# A nanobody against the Gelderlandvirus 57A chaperone

The target is the Gelderlandvirus 57A chaperone for long tail fiber formation: MTDKIKQLEATVTVLKARLFDLNEQFAETTNTVQSLSDLVSKIVEKIGLEVVEGQVTFEAILEKIDELTATPDDE

The starting binder is a nanobody: QVQLQESGGGLVQPGGSLRLSCAASGLISPGDFLSWYRQAPGKERELVATTLVGSGITQYADSVKGRFTISRDNAKNTVSLQMNSLKPEDTAVYYCNLRGLLGGSLSLYWGQGTQVTVSS

Here is the predicted structure of the unmutated complex.
């Protein structure tokens, strides 16, 4: 009985430590995603691509860049 | 489609407090960020505070840490910015923003902005 209680208490301690680690990693990943999404929104503004109904595909961004960098004779 | 409407801006003395609110209409994804940006005259728009919808994880610009608090009310679909210990350099138009990356697309919505003026 006492050994089961000690083992459960040890397990809870390990789970709390893992939860703190996962939350820290999640916060770091979230910061990166926030920064990348902000960068993508700035790119959309700089290339003059209109956001239709609050959406723009990555493909549309790349196509706009191709259009802006094409020479007059490109096919 | 999402629409964002800010409220709560105004004139306040240095050291004062103000609470901004942003009402969102439409579907918001747990992977989206609800954010406050600000733009002062002659400056570029800057991120002030952001929260991830699903988890509520928050991030703040260094210039506002400890003074501003972003919070969200899921039931009312609103995000708020509590601004304490206001300084003249906090004077700007504050914008609500929704931003997300979803399956190869950017979702991007802005509110119209609300003016905050900190002056004696």
């Amino acid at each position: 009985m006492t050994d089961k209680i000690k083992q459960l208490e040890a397990t809870v301690t390990v789970l709390k430590a893992r939860l703190f680690d996962l939350n820290e990693q999640f916060a770091e990943t979230t910061n990166t995603v926030q920064s990348l999404s902000d960068l993508v929104s700035k790119i959309v503004e700089k290339i003059g691509l209109e956001v239709v109904e609050g959406q723009v595909t990555f493909e549309a961004i790349l196509e706009k860049i191709d259009e802006l960098t094409a020479t007059p004779d490109d096919e | 489609q999402v629409q964002l409407q800010e409220s709560g801006g105004g004139l306040v003395q240095p050291g004062g407090s103000l609470r901004l609110s942003c009402a969102a209409s439409g579907l918001i994804s747990p992977g989206d960020f609800l954010s406050w940006y600000r733009q002062a005259p002659g400056k570029e728009r800057e991120l002030v505070a952001t929260t991830l919808v699903g988890s509520g994880i928050t991030q703040y610009a260094d210039s506002v840490k400890g003074r501003f608090t972003i919070s969200r009310d899921n039931a009312k679909n609103t995000v708020s910015l509590q601004m304490n210990s206001l300084k003249p350099e906090d004077t700007a138009v504050y914008y609500c923003n929704l931003r997300g990356l979803l399956g190869g697309s950017l979702s991007l919505y802005w509110g119209q902005g609300t003016q905050v003026t900190v002056s004696s």

Numbering runs sequentially along each chain. On the target's helical surface, F26 to Q34 meet binder loops CDR1 and CDR2, while S37 to S41 meet CDR3. CDR3 also pairs backbone to backbone with target G54, V56 and F58.

Every structure and effect on binding here is predicted by computation, not measured. Each variant is built on, and compared with, the best design so far, the incumbent.

## T50M + L101R

Does T50M + L101R make the nanobody bind better?

Result: No, predicted binding is far worse. Binder T50 rests against target Q34, and binder L101 against target S37 and F58. The variant cannot be placed reliably, so crowding or an unwelcome charge are only guesses.

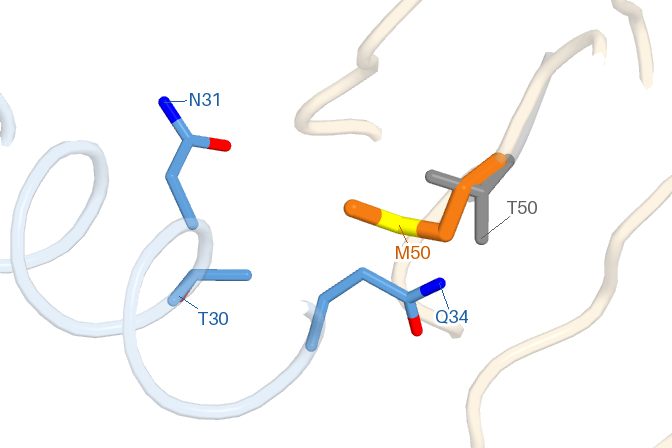
T50M, with the old side chain gray, the new one orange, and target T30, N31 and Q34 blue. The close-ups each come from a single predicted structure, whose polar contacts are dashed; the text goes by what most predictions agree on, which may be fewer bonds.

## R99M + S107T

True or false: R99M + S107T favors binding?

Result: True, predicted binding improves, making this the incumbent. Methionine gives up arginine's hydrogen bonds to target Q34 and S37 but packs along S37, D38 and now S41. Threonine preserves the hydrogen bond to target Q55. Binder L101 gains target L36 and V40, suggesting that better packing outweighs the lost bonds.

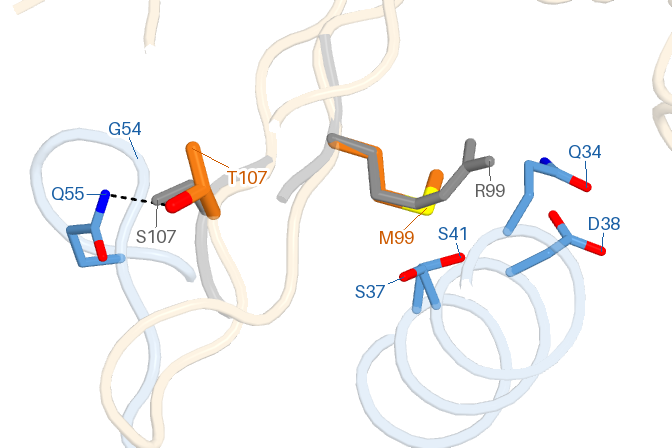
R99M + S107T with target Q34, S37, D38, S41, G54 and Q55.

## F33Q + T107L

Should we prioritize F33Q + T107L?

Result: No, predicted binding falls. Binder F33 covers target T30, V33 and Q34, whereas glutamine reaches only Q34. Leucine lacks the hydroxyl that bonds to target Q55. Either loss could matter.

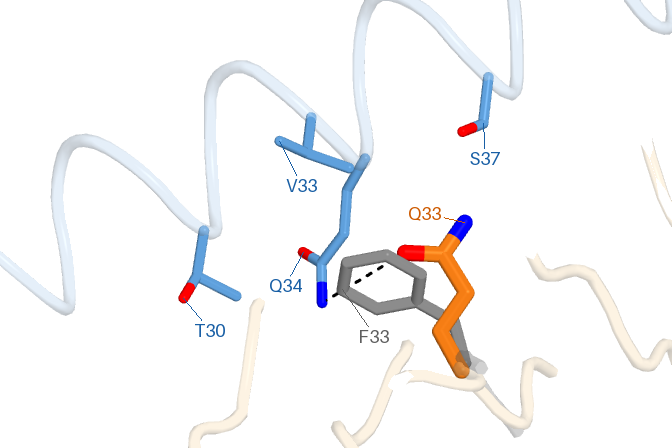
F33Q with target T30, V33, Q34 and S37.

## S105T + L106V + T107Q + Y109E

Is the complex more or less stable with S105T + L106V + T107Q + Y109E?

Result: Far less stable in the prediction, with no dependable arrangement. Valine may fall short of target V40, S41 and V44, which binder L106 touches. Glutamate may repel target E53, whose backbone bonds to binder Y109.

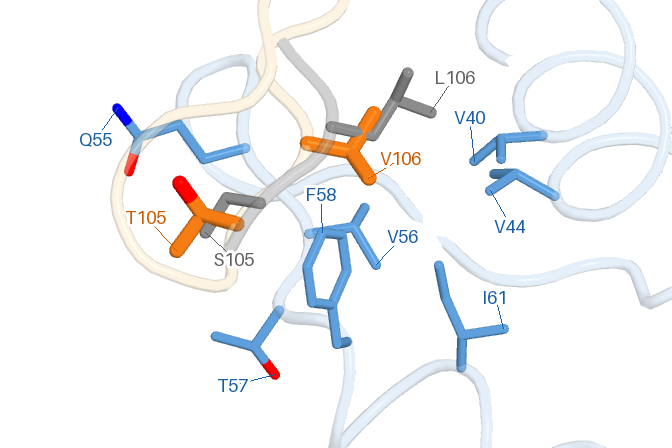
L106V + S105T with target V40, V44, Q55, V56, T57, F58 and I61.

## S55V + M99Y

Does S55V + M99Y strengthen the binder's hold?

Result: No, the modelled hold is far weaker. Binder S55 lies against target F26, and binder M99 along the helix. A rigid ring may fit worse than flexible methionine, but the variant's placement is too uncertain to tell.

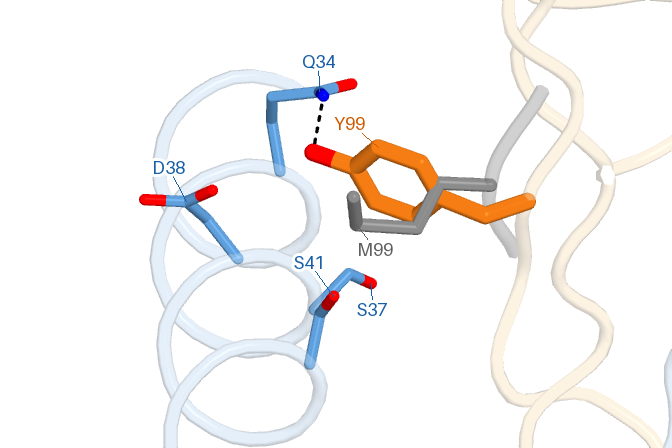
M99Y with target Q34, S37, D38 and S41.

## G31N + I57W

What does G31N + I57W mean for binding?

Result: Enhanced predicted binding, and a new incumbent. Binder I57 touches only target F26, while tryptophan spreads across A27, T30, N31 and Q34. Binder Q59 loses its bond to target N31. Binder position 31 makes no lasting contact either way, so the broad ring is the likelier cause, though it is not tested alone.

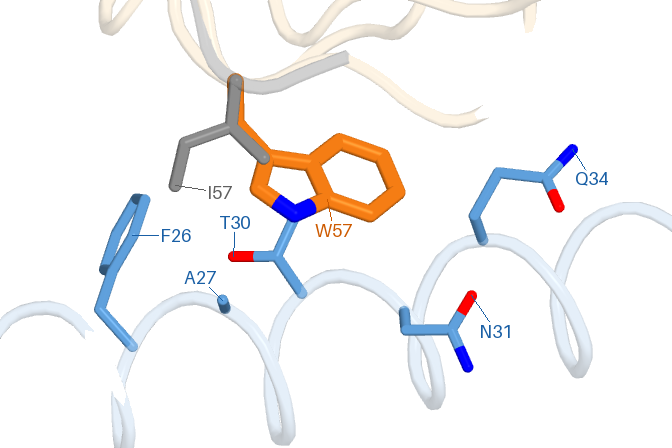
I57W with target F26, A27, T30, N31 and Q34.

## S55T + L101F + S105T + T107F

True or false: S55T + L101F + S105T + T107F favors binding?

Result: False, it is predicted to disfavor binding. Binder T55 keeps target F26, but binder positions 105 and 107 trade hydrogen bonds to target Q55 for packing. Binder F101 misses target L36, and binder L106 loses target V40 and S41, perhaps displaced by that ring.

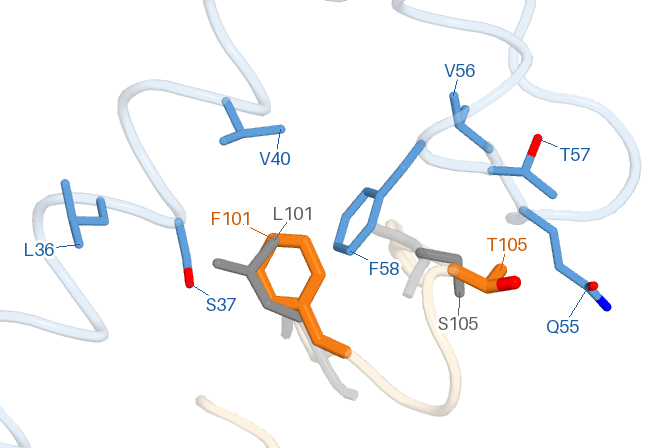
L101F + S105T with target L36, S37, V40, Q55, V56, T57 and F58.

## T50Q + W57L + M99S + G104F

Is T50Q + W57L + M99S + G104F worth prioritizing?

Result: No, expected binding falls sharply. Binder Q50 retains target Q34, and binder F104 adds packing against target F58. However, leucine reaches target F26 at the expense of N31 and Q34, and serine loses methionine's helix contacts. Shrinking those two side chains plausibly does the damage.

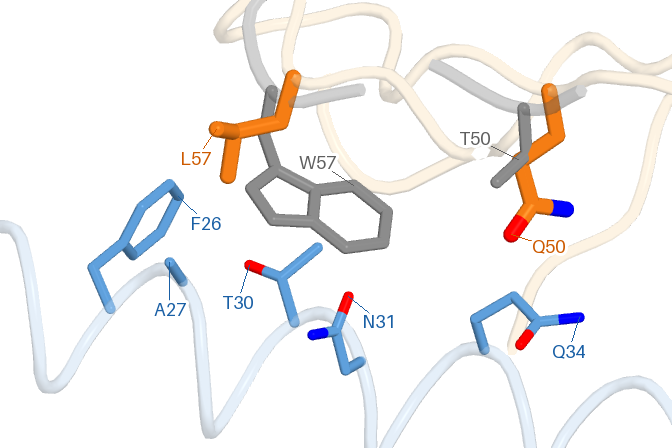
W57L + T50Q with target F26, A27, T30, N31 and Q34.

## F33A + T50Y + M99F + G100S

Would F33A + T50Y + M99F + G100S stabilize or destabilize the complex?

Result: The predicted complex is far less stable, and its geometry unclear. Alanine removes the ring covering target V33, while new aromatics may crowd target Q34 and S37. Binder G100 only grazes the helix, but serine could restrict the loop.

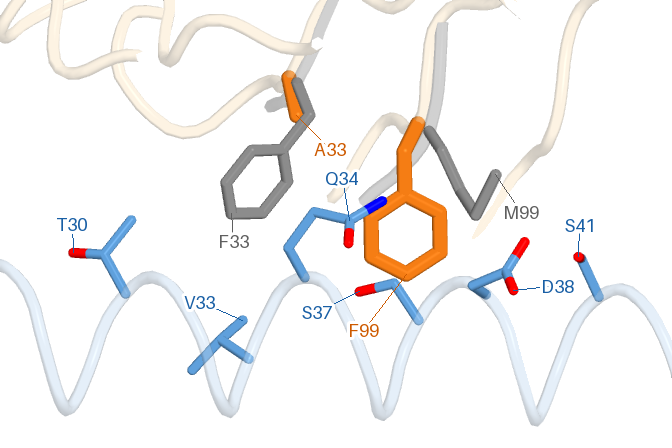
M99F + F33A, overlaid on the incumbent's pose, with target T30, V33, Q34, S37, D38 and S41.

## F33E + L106F

Does F33E + L106F tighten the binder's grip?

Result: No, computed binding is far weaker. Glutamate bonds to target S37 but abandons T30 and V33. Binder F106 keeps leucine's contacts and adds target S37, yet binder Y37, L52 and M99 each lose some packing. The new contacts apparently cannot repay these losses.

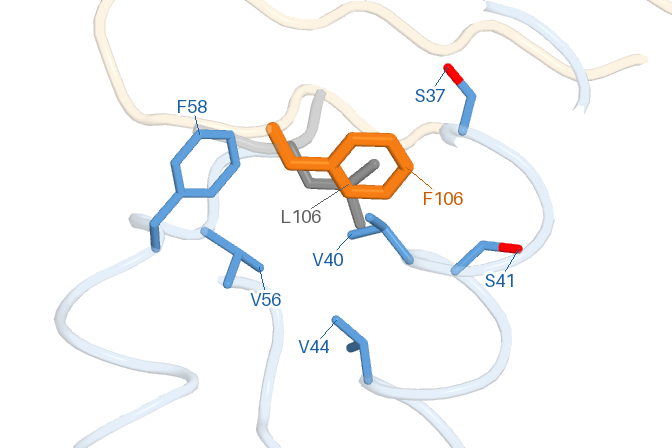
L106F with target S37, V40, S41, V44, V56 and F58.

## L101N + G104H + T107G + Y109L

Does L101N + G104H + T107G + Y109L improve binding?

Result: No, predicted binding drops steeply, and no convincing fit emerges. Polar asparagine probably suits target L36, V40 and F58 poorly. The other changes could disturb CDR3's hydrogen bonds to target F58, Q55 and E53.

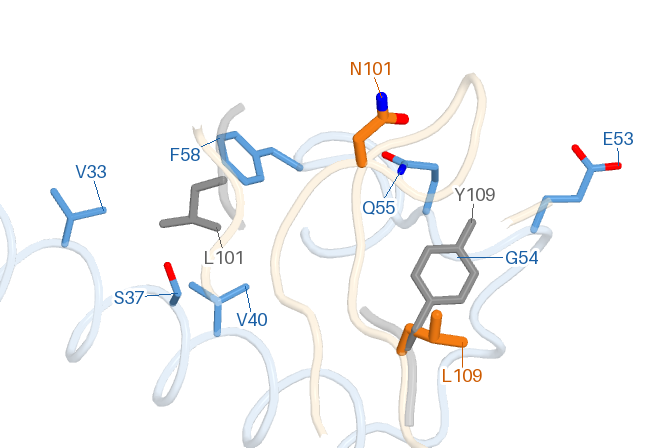
Y109L + L101N, overlaid on the incumbent's pose, with target V33, S37, V40, E53, G54, Q55 and F58.

## M99K + S105T

True or false: M99K + S105T favors binding?

Result: False, predicted binding is about the same, so the incumbent stays. Lysine forms a salt bridge with target D38 but loses S41. Threonine exchanges a hydrogen bond to target Q55 for packing, and binder Q59 regains its bond to target N31. Gains and losses may cancel.

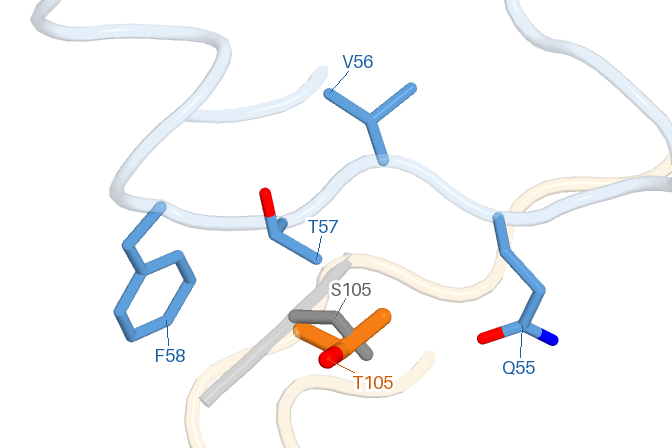
S105T with target Q55, V56, T57 and F58.

## F33E + T50S + L52F + L106I

Should F33E + T50S + L52F + L106I be a priority?

Result: No, modelled binding falls a long way. The original side chains pack against the target helix between F26 and S41. Glutamate again replaces the ring beside target V33, a possible culprit, but there is no trustworthy structure to check.

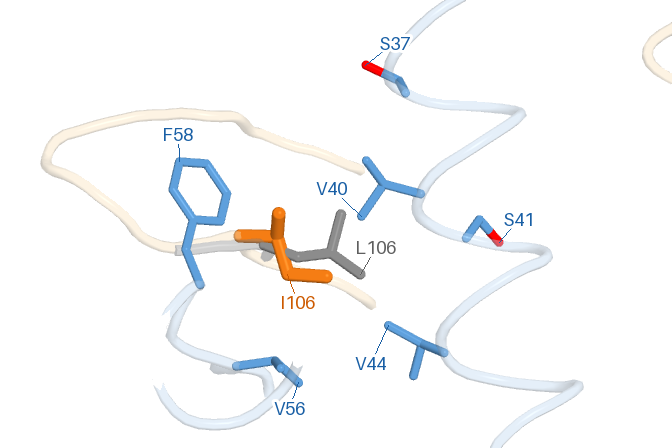
L106I with target S37, V40, S41, V44, V56 and F58.

## F33L + L101D + L106P + L108Y

Does F33L + L101D + L106P + L108Y leave the complex more or less stable?

Result: Far less stable by prediction, with no settled placement. Proline lacks the backbone NH used in strand pairing, which could disrupt the link to target V56. Aspartate brings charge toward target V40 and F58, and the other changes may upset packing at target V33 and V51.

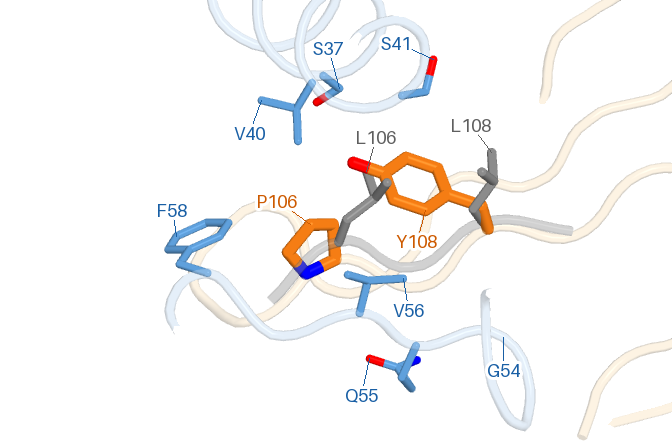
L106P + L108Y, overlaid on the incumbent's pose, with target S37, V40, S41, G54, Q55, V56 and F58.

## F33Y + G104S + L106A + Y109R

Does F33Y + G104S + L106A + Y109R strengthen binding?

Result: No, predicted binding weakens. Binder Y33 and S104 keep their predecessors' contacts and add to them. Alanine retains the backbone bond to target V56 but cannot reach V40 or S41, and arginine loses the hydrogen bond to target E53. These losses seem to dominate.

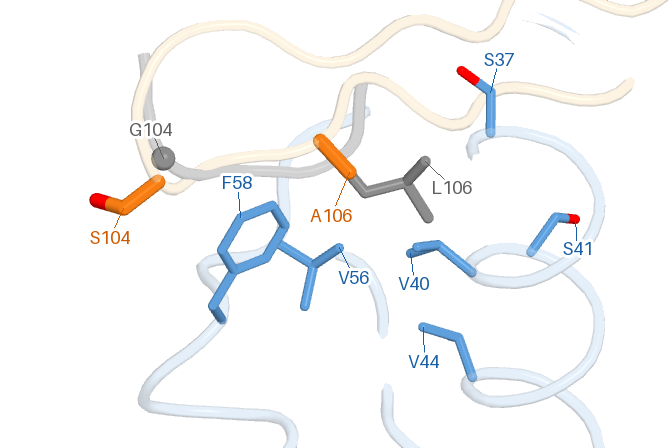
L106A + G104S with target S37, V40, S41, V44, V56 and F58.

## F33A + G100M + L106Y + Y109W

How does F33A + G100M + L106Y + Y109W affect binding?

Result: Greatly reduced predicted binding, with the new contacts undetermined. Alanine presumably uncovers target V33, while the larger CDR3 side chains may not fit beside target S37, V40 and E53.

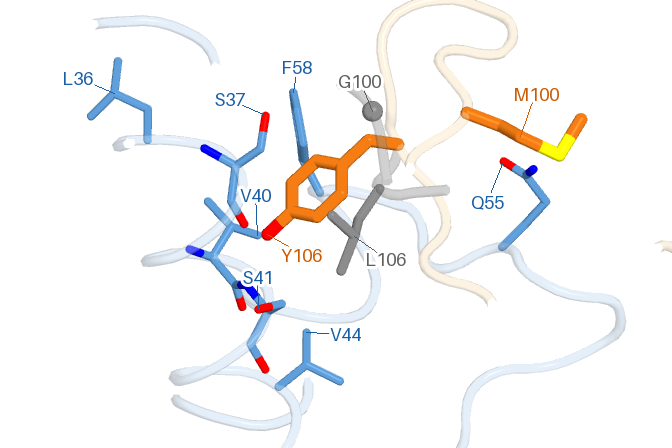
L106Y + G100M, overlaid on the incumbent's pose, with target L36, S37, V40, S41, V44, Q55 and F58.

## V53A + Q59K + L102G + S105T

Does V53A + Q59K + L102G + S105T make the nanobody bind better?

Result: Yes, predicted binding rises, and this becomes the incumbent. Binder Q59 only brushes target N31, whereas lysine donates hydrogen bonds to N31 and Q34. Threonine packs against target Q55, giving up serine's bond there and its contact with T57. Binder positions 53 and 102 have no consistent contact before or after. Lysine is a plausible cause, though indirect loop effects remain possible.

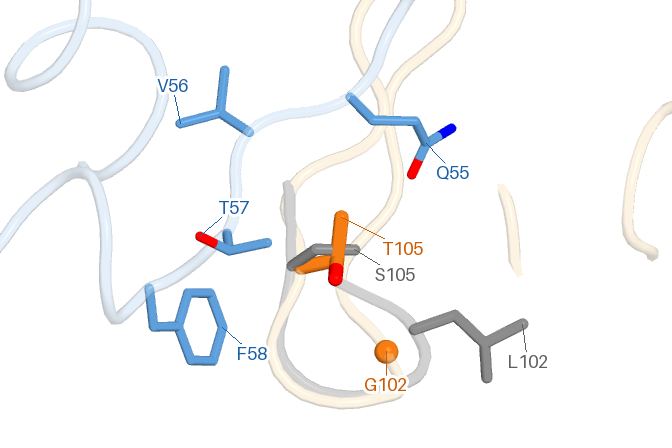
S105T + L102G with target Q55, V56, T57 and F58.

## What does this target want?

The best design carries G31N + V53A + I57W + Q59K + R99M + L102G + S105T + S107T. It is predicted to bind far better than the start, with moderate confidence in its interface.

Its sequence is: QVQLQESGGGLVQPGGSLRLSCAASGLISPNDFLSWYRQAPGKERELVATTLAGSGWTKYADSVKGRFTISRDNAKNTVSLQMNSLKPEDTAVYYCNLMGLGGGTLTLYWGQGTQVTVSS

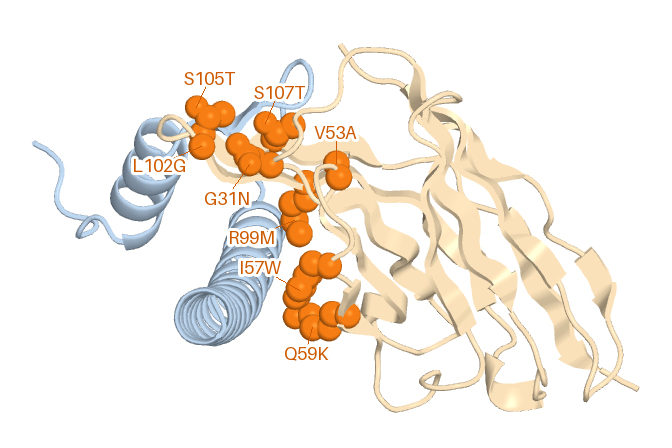
The final complex, with the target pale blue, the binder pale orange, and side chains that differ from the start as orange spheres.

Along the helix, the predictions favor aromatic binder residues F33 and W57 over target A27 to Q34, with a hydrogen bond donor, binder K59, alongside. At binder position 99 they favor a long, flexible side chain: methionine, or possibly lysine.

In the rest of CDR3, they favor leucines at 101 and 106 against target V40, and intact backbone pairing from binder positions 104, 106 and 108. They also favor hydroxyls at binder T107 and Y109, directed at target Q55 and the E53 backbone.

The predictions disfavor variants that remove the ring at binder position 33, make 101 polar or charged, put a ring or serine at 99, or replace L106 or Y109. Because changes always arrive together, each single-position preference remains an inference.